Student: The target is a bacterial DUF3304 domain-containing protein.

Target sequence: MTHRLISSRRWTRRFIALFTLLTLTACDVTNDDRPDPNVAASSLAAYNFSPNGIHEFYVDGTWGSGVGLGSGGGSVCCVMIPRKWLEGLQVTIEWRRGDCSKGVDAEGKSNCRHDPEVPTKILKKTVPIEPYDEPDETQVFFLPHDEIRVYVTKYGAHSPHHPAGLGGARPLTDDEFNEFLQR

Starting minibinder sequence: MSDDENKVPVLFLLKLDGQKYLQVAELTFDEGGYDVETKKIIPLDDDFEMPFQELDDEEIKEKAQEDYRNRR

Structure prediction before any mutation:
Amino acid sequence: MTHRLISSRRWTRRFIALFTLLTLTACDVTNDDRPDPNVAASSLAAYNFSPNGIHEFYVDGTWGSGVGLGSGGGSVCCVMIPRKWLEGLQVTIEWRRGDCSKGVDAEGKSNCRHDPEVPTKILKKTVPIEPYDEPDETQVFFLPHDEIRVYVTKYGAHSPHHPAGLGGARPLTDDEFNEFLQR
Amino acid sequence: MSDDENKVPVLFLLKLDGQKYLQVAELTFDEGGYDVETKKIIPLDDDFEMPFQELDDEEIKEKAQEDYRNRR
């Protein structure tokens, strides 16, 4: 173990020179020096609009990290997607969350992620990738009722140009913020 | 810059499954960008009327950073 870690770290210093080359092309397949012209490397991100924290998720086996309640971002590299969207294009999403059907308190509030009485649920769905014009970031949307949508776009989730059409934004004063929190 | 000087309150409109919600959140800025921390989700009735700006991510960041600088 120590020799492998030290060798890996000394190999990591030599691999840092090699890995620097690799990280400069981290979204490319470097073991084949002729990239497939029909496929692009795409950064993977998520947005969580579900009532649950997402402990972690996978896209066709590629680890995607975790996503907090209402949160988004946190790209990893990479998933491979076609340069041209075609009807029937799909991916399989696996994710882990609290089982909120069992963790609601008497007021109807849920703290499913942090309640030790709420077991972790593992879910898996194969979903279409929504139409895209050109390759860009691959985004997994976690929605209510364990619905999943997958977009490929350069736009953040709250952009008016995003195909999900979520809506707009409005900065708040501190007074407005406190008033909305009291509702 | 005592508390939360790098946090800017924001209201997002969410249109999910034909329903509208308000996402009451704070943006937290660091060297690489910003994170969204949701504080509350409020379901909307049909009679809710508040103007929203269709701001992209860069515009939200710029407005929040401007507000942050102006609080001093």
């Amino acid at each position: 173990m120590t020799h492998r870690l030290i060798s890996s770290r000394r190999w990591t210093r030599r691999f840092i020179a090699l890995f620097t080359l690799l990280t400069l092309t981290a979204c490319d397949v470097t073991n084949d020096d002729r990239p497939d012209p029909n496929v692009a490397a795409s950064s993977l991100a998520a947005y969580n609009f579900s009532p649950n924290g997402i402990h972690e998720f996978y896209v066709d086996g590629t680890w995607g990290s975790g996503v907090g309640l209402g949160s988004g971002g946190g790209s990893v590299c990479c998933v491979m997607i076609p340069r041209k969207w075609l009807e029937g294009l799909q991916v399989t999403i696996e994710w882990r969350r609290g089982d909120c059907s069992k963790g609601v308190d008497a007021e109807g509030k849920s703290n499913c992620r942090h309640d030790p009485e709420v077991p972790t649920k593992i879910l898996k769905k194969t979903v279409p990738i929504e139409p895209y014009d050109e390759p860009d970031e691959t985004q997994v949307f976690f929605l209510p009722h364990d619905e999943i949508r997958v977009y490929v776009t350069k736009y953040g989730a709250h952009s008016p140009h995003h195909p999900a059409g979520l809506g707009g934004a409005r900065p708040l004063t501190d007074d407005e913020f406190n008033e909305f929190l009291q509702r | 810059m005592s508390d939360d000087e790098n946090k800017v309150p924001v209201l997002f409109l969410l249109k999910l499954d034909g329903q509208k919600y308000l996402q009451v959140a704070e943006l937290t800025f660091d060297e690489g960008g910003y994170d969204v921390e949701t504080k509350k989700i409020i379901p909307l009735d049909d009679d809710f009327e508040m103007p929203f700006q269709e701001l992209d991510d860069e515009e939200i960041k710029e407005k929040a950073q401007e507000d942050y600088r102006n609080r001093r």

Every structure and binding outcome here comes from prediction rather than measurement.

How does Gln23Glu, in the binder's second strand, fare?

Tutor: It is predicted to improve binding and becomes the baseline. Gln23 hydrogen-bonds to the backbone of target Gly70, whereas Glu23 lies against target His158 and hydrogen-bonds to it. A carboxylate is a good acceptor for a histidine ring's NH, which may explain the preference.

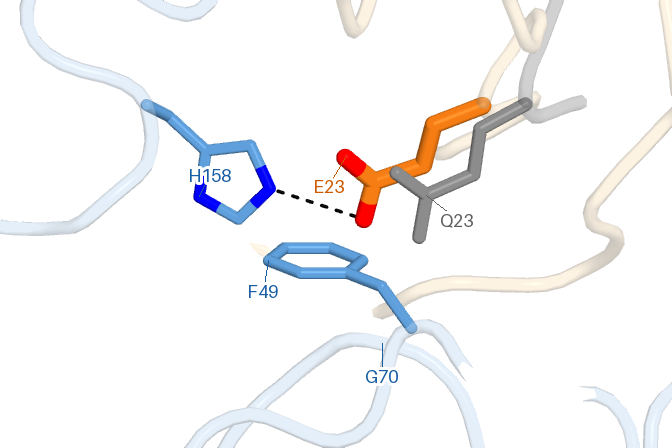
Gln23Glu near target Phe49, Gly70 and His158, with the old side chain gray, the new one orange and target residues blue. Only one of the repeated predictions is pictured each time, with dashes for its possible hydrogen bonds; the text counts only contacts that most of the models share.

Student: What about Thr38Leu, in the third strand?

Tutor: That variant ranks lower, so threonine stays. Thr38 touches target Gly70 and hydrogen-bonds to the Ser71 backbone. Leucine touches Gly70 and Leu69, with a backbone hydrogen bond to Leu69 instead. Elsewhere, binder Leu16 loses target Leu166, and binder Glu23 shifts its packing from target His158 to Phe49. These rearrangements may outweigh the local gain.

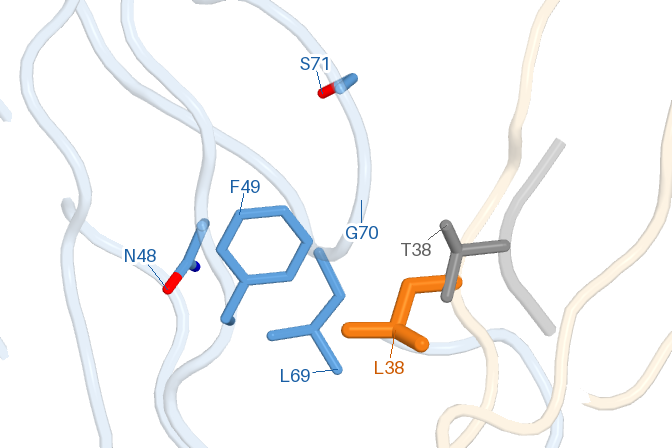
Thr38Leu beside target Leu69, Gly70 and Ser71.

Student: And Lys40Met, further along that strand?

Tutor: It is predicted to impair binding. Lys40 rests against target Leu181 and hydrogen-bonds to the backbones of Leu181 and Arg183. Methionine offers only nonpolar contact with target Phe180. It has similar reach but no amino group to donate those bonds, which is probably the cost.

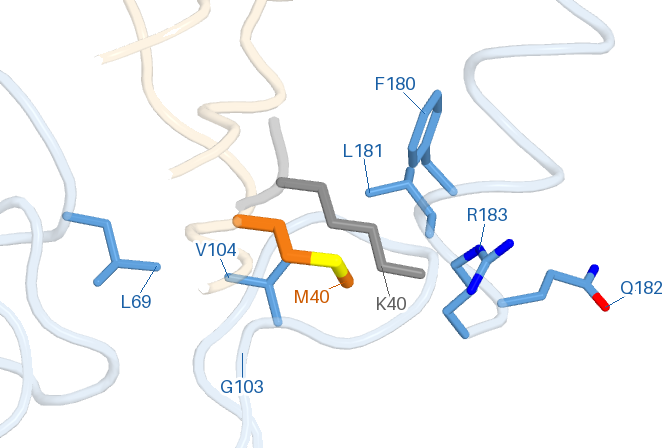
Lys40Met with target Phe180, Leu181, Gln182 and Arg183.

Student: What does Leu11Val do in the first strand?

Tutor: Valine ranks lower. It keeps leucine's backbone hydrogen bond with target Arg170 and its contact with Leu172, but no longer reaches Phe180. Binder Val10 gains a contact with target Pro171. Valine is both shorter and branched closer to the backbone, and this variant cannot tell us which difference matters.

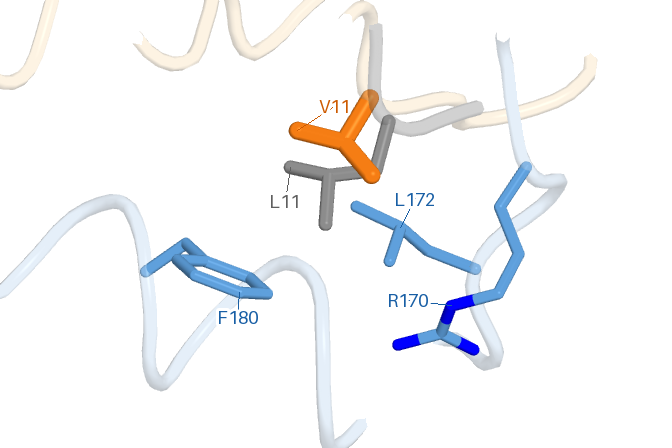
Leu11Val among target Arg170, Leu172 and Phe180.

Student: How about Ile42Glu, in the third strand?

Tutor: The ranking is essentially unchanged, and the baseline keeps isoleucine. Ile42 leans on target Phe180 and Arg183, while glutamate forms a salt bridge with Arg183. Binder Lys40 also moves a hydrogen bond from the backbone of target Leu181 to that of Phe180. Charge pairing seems roughly to repay the lost packing.

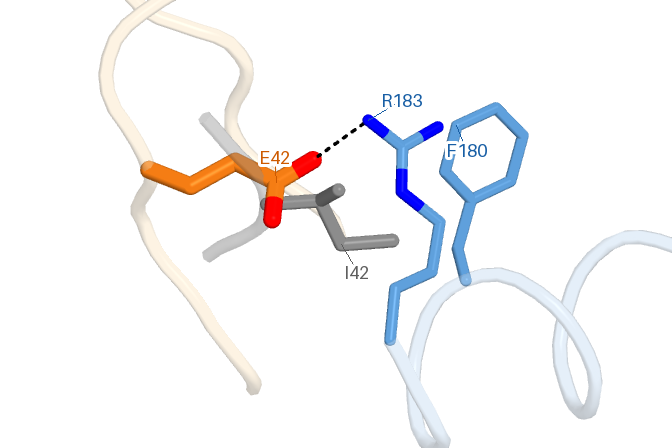
Ile42Glu next to target Phe180 and Arg183.

Student: What happens with Lys15Ser/Glu23Asn, in the first and second strands?

Tutor: The pair ranks far lower, and the binder can no longer be placed reliably on the target. In the baseline, Lys15 only grazes target Gly165 and Leu166, while Glu23 hydrogen-bonds to target His158. A shorter, neutral asparagine might lose that bond, but neither mutation can be blamed separately.

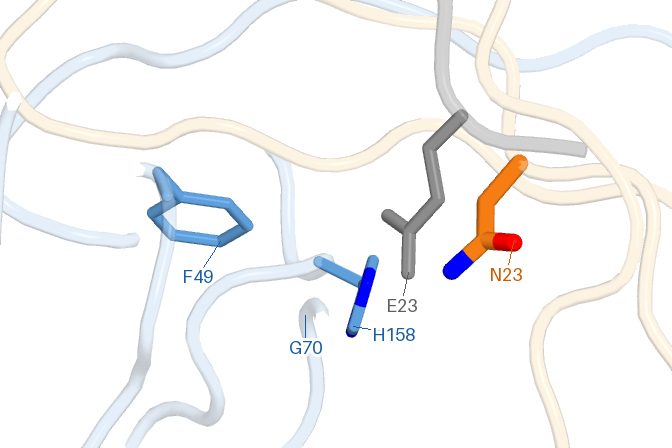
Glu23Asn overlaid on the baseline pose, with target Phe49, Gly70 and His158.

Student: And Glu26Asp, in the second strand?

Tutor: This mutation is predicted to impair binding. Glu26 lies against target Phe177, which aspartate hardly reaches. The charge is the same, so the missing methylene is the likely cause. A new contact between binder Lys39 and target Leu181 does not make up for it.

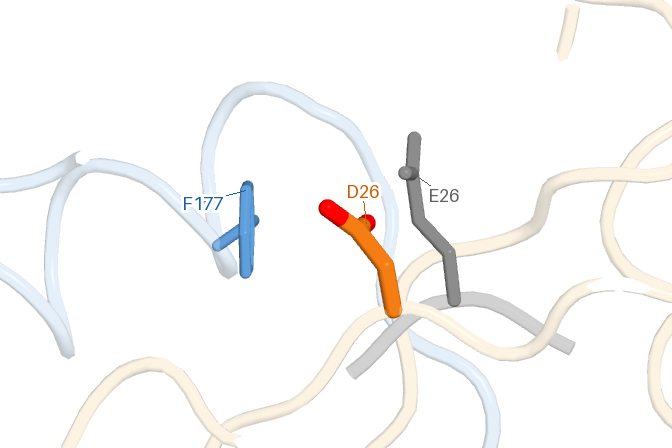
Glu26Asp beside target Phe177.

Student: Where does Leu13Thr, in the first strand, rank?

Tutor: Lower than the baseline. Both residues make a backbone hydrogen bond with target Gly168, but the binder's loop loosens at target Ala169: Phe52 loses its packing there, and Gln53 its backbone hydrogen bond. Leucine may support that loop better than the smaller, polar threonine.

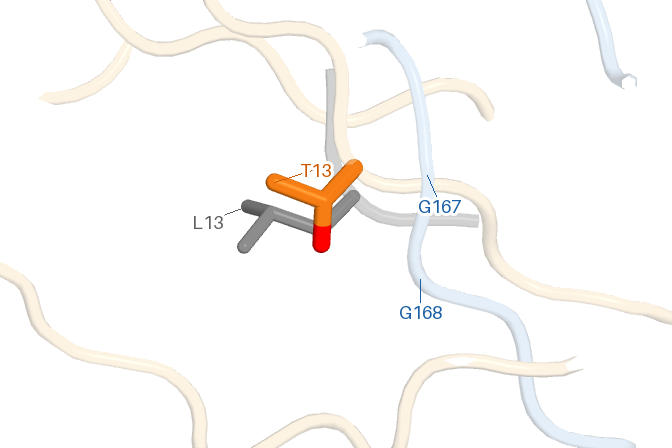
Leu13Thr alongside target Gly167 and Gly168.

Student: What about Val24Tyr, in the second strand?

Tutor: It is predicted to impair binding severely. Val24 nestles against Phe177, Phe180 and Leu181, the hydrophobic face of a target helix. Tyrosine is plausibly too bulky for that space, although the variant's modelled placement is too uncertain to show its contacts.

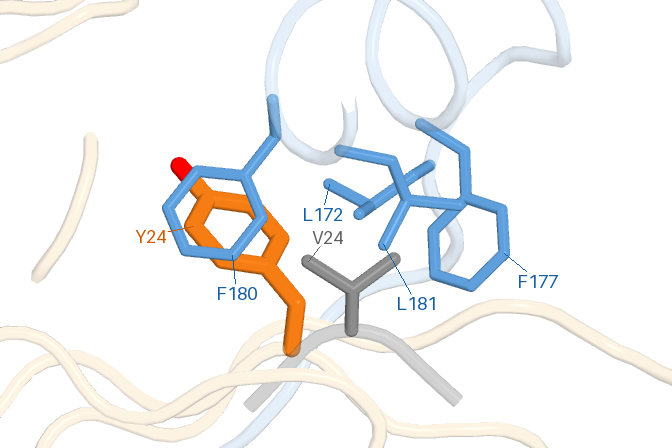
Val24Tyr with target Leu172, Phe177, Phe180 and Leu181.

Student: How does Pro43Glu, in the third strand, compare?

Tutor: It ranks higher and is carried forward. Proline has no consistent contact with the target, whereas glutamate meets target Pro144 and hydrogen-bonds to His145. Binder Lys39 also picks up target Leu181. Another glutamate-histidine pairing probably helps, and removing proline may suit the strand too.

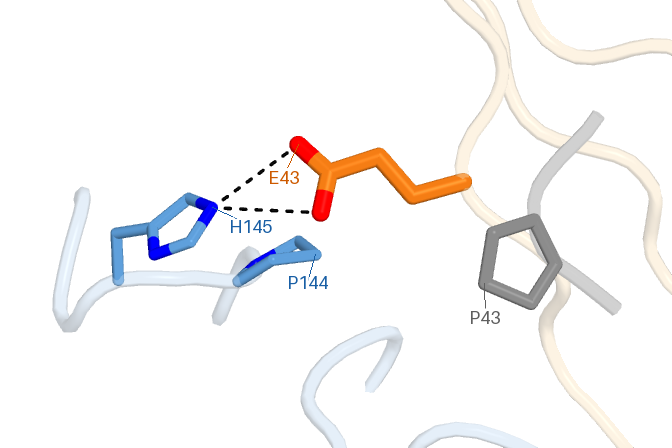
Pro43Glu near target Pro144 and His145.

Student: What does Lys40Gly do in that strand?

Tutor: The variant ranks far lower. Lysine's packing against target Leu181 and its hydrogen bond to the Arg183 backbone disappear, and glycine makes no lasting contact in their place. As with methionine, this suggests the amino group matters. Glycine also removes the hydrocarbon stem and may make the strand too flexible.

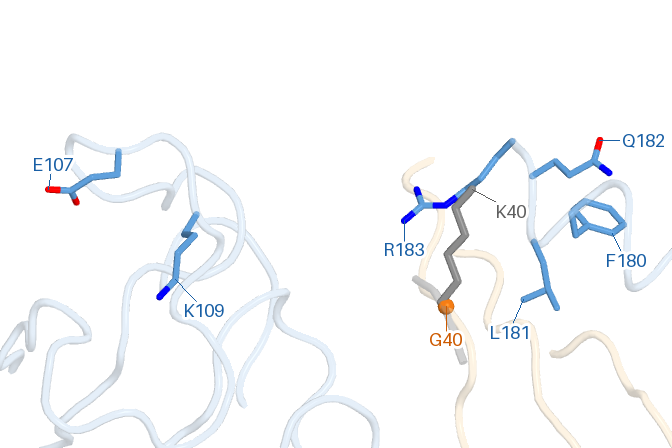
Lys40Gly near target Phe180, Leu181, Gln182 and Arg183.

Student: And Leu14Ala/Leu55Pro, in the first strand and the loop before the helix?

Tutor: Together they are predicted to impair binding greatly, leaving no trustworthy bound arrangement. In the baseline, Leu14 contacts target Phe49 and Leu166, while Leu55 only brushes target Ala169, Arg170 and Pro171. Alanine could leave a hydrophobic gap, and proline could distort the loop, but their effects cannot be separated.

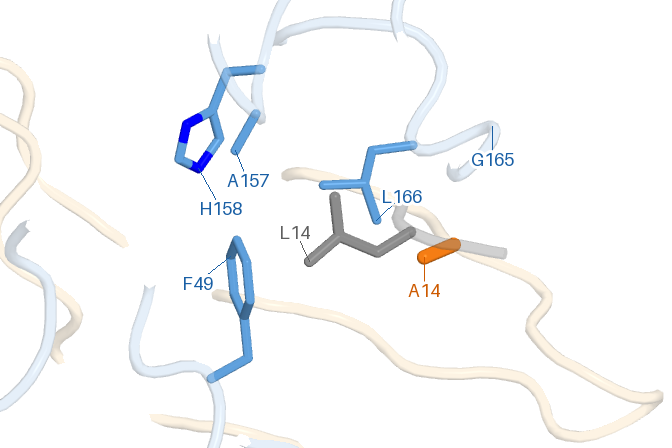
Leu14Ala with target Phe49, His158 and Leu166.

Student: What about Leu11Ala, back in the first strand?

Tutor: It ranks about level with the baseline, so leucine remains. Like valine, alanine keeps the backbone bond to target Arg170 and the Leu172 contact while losing Phe180. Here, binder Leu22 and Ile42 gain contacts with Phe180, which may compensate, although other contacts drop away. Lost length alone therefore cannot explain valine's result; its branching or the different baseline might.

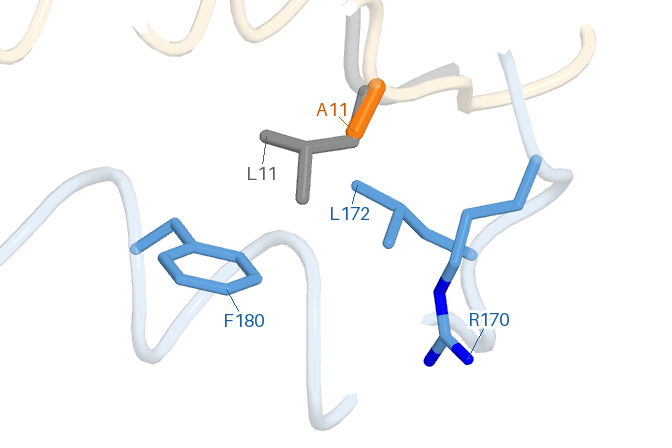
Leu11Ala among target Arg170, Leu172 and Phe180.

Student: How does the loop mutation Glu54Gln fare?

Tutor: Predicted binding is about the same, and it is not kept. Glu54 skims target Gly167 and Gly168, while glutamine, whose amide can donate a hydrogen bond, bonds to the backbone of target Leu166. That bond may merely replace one with water.

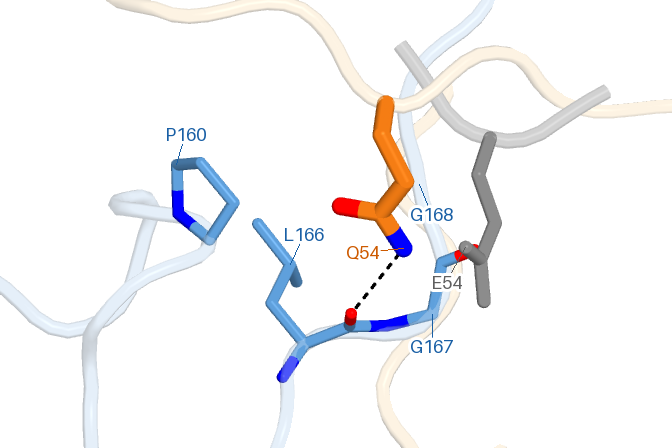
Glu54Gln near target Leu166, Gly167 and Gly168.

Student: And Val10Phe/Asp57Ser, in the first strand and the helix?

Tutor: This pair ranks higher, and both mutations join the baseline. Val10 sits at the edge of contact, whereas the phenylalanine ring spreads across target Ala169, Arg170 and Pro171. Asp57 lightly touches target His158, Ser159 and Pro160, and serine has no regular partner. Among other changes, binder Arg71 gains a hydrogen bond to the backbone of target Leu172. The ring is a tempting explanation, but the credit belongs to the pair.

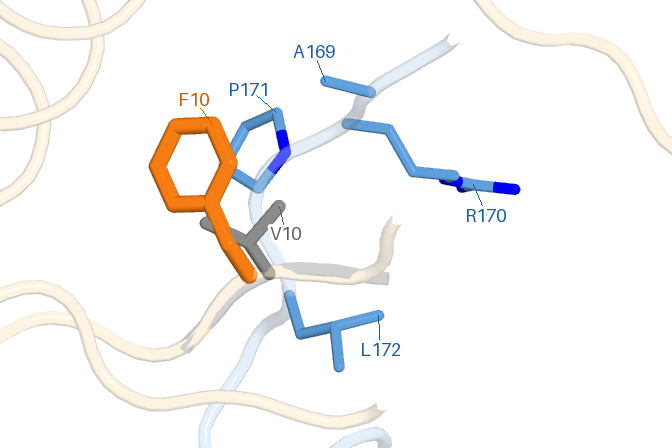
Val10Phe alongside target Ala169, Arg170, Pro171 and Leu172.

Student: What if that position then changes again, with Phe10Leu?

Tutor: Leucine ranks lower, so phenylalanine stays. It holds target Pro171 but loses Ala169 and Arg170, and binder Arg71 loses its bond to target Leu172. Since binder Ser57 is unchanged, this supports a preference for the broad, flat ring over leucine, without telling us what serine contributes.

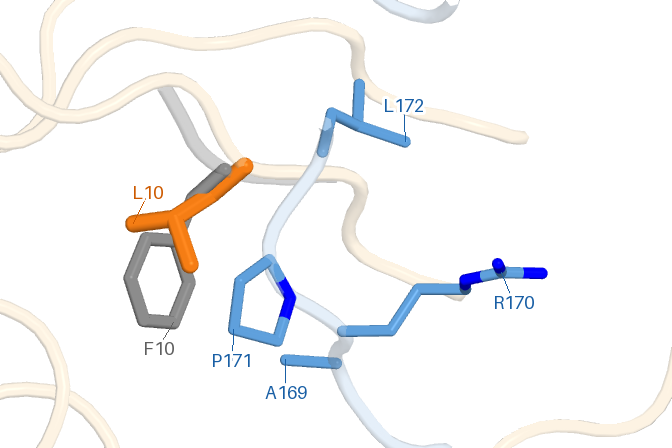
Phe10Leu alongside target Ala169, Arg170, Pro171 and Leu172.

Student: How about Val36Leu, in the third strand?

Tutor: It is predicted to improve binding and enters the baseline. Both side chains touch target His158. Binder Lys39 gains target Leu181 as binder Val24 loses it, and binder Glu54 loses target Pro160. The longer leucine may fit the histidine better, but the contacts do not clearly explain the gain.

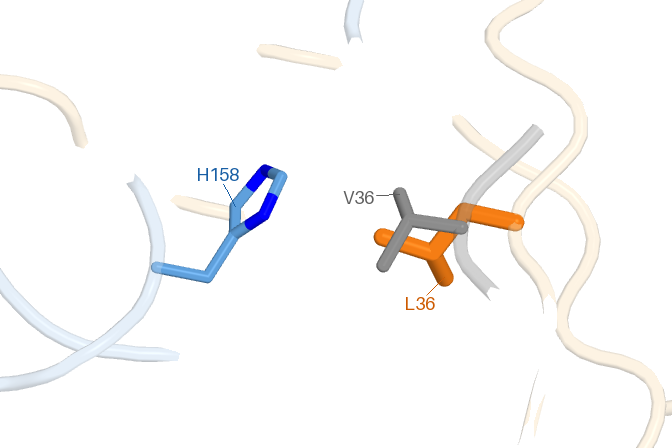
Val36Leu beside target His158.

Student: What does Asp17Tyr do, in the loop after the first strand?

Tutor: It ranks lower, and aspartate is retained. Asp17 forms a salt bridge with target Arg149. Tyrosine instead lies against that arginine and hydrogen-bonds to target Glu130, apparently a poor exchange for the charge pair.

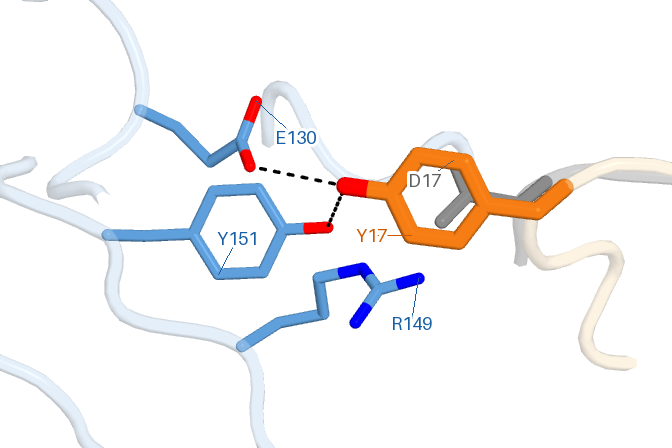
Asp17Tyr with target Glu130, Arg149 and Tyr151.

Student: Which design ranks highest overall?

Tutor: The one carrying Val10Phe/Gln23Glu/Val36Leu/Pro43Glu/Asp57Ser. It ranks far higher than the start, and its interface is predicted with confidence.

Its sequence: MSDDENKVPFLFLLKLDGQKYLEVAELTFDEGGYDLETKKIIELDDDFEMPFQELDSEEIKEKAQEDYRNRR

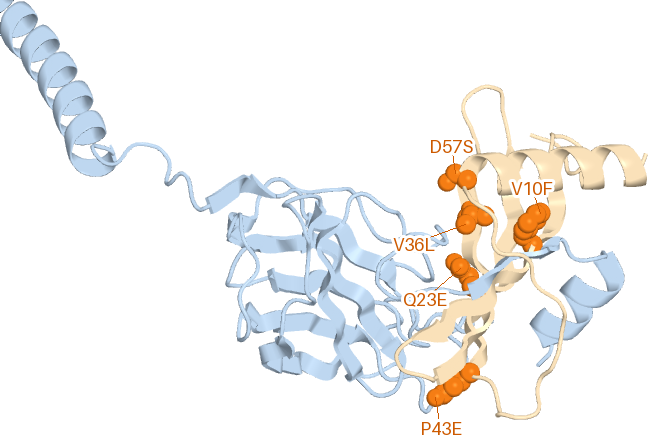
The whole final complex, with the target pale blue, the binder pale orange and side chains that differ from the start as orange spheres.

Student: So what does this target want from a binder?

Tutor: The predictions favor a first strand that pairs with the target backbone between Gly167 and Leu172, through binder positions 9, 11 and 13. Along it, they prefer an aromatic ring at 10 and leucine over threonine at 13. Position 11 accepts leucine or alanine, while valine ranks lower.

Against the target's hydrophobic helix, they favor a compact nonpolar residue at binder position 24, glutamate's length at 26, and lysine at 40 to reach the backbone at the helix's end. Elsewhere, acidic residues suit specific partners: binder Glu23 with target His158, Glu43 with His145, and Asp17 with Arg149. Leucine is preferred to valine at binder position 36, while 42 tolerates glutamate and 54 glutamine.

The predictions weigh most heavily against tyrosine at 24, glycine at 40, and the pairs Lys15Ser/Glu23Asn and Leu14Ala/Leu55Pro. They also disfavor replacing the polar side chains at 17, 38 and 40 with more hydrophobic ones, even when the replacement makes new contacts.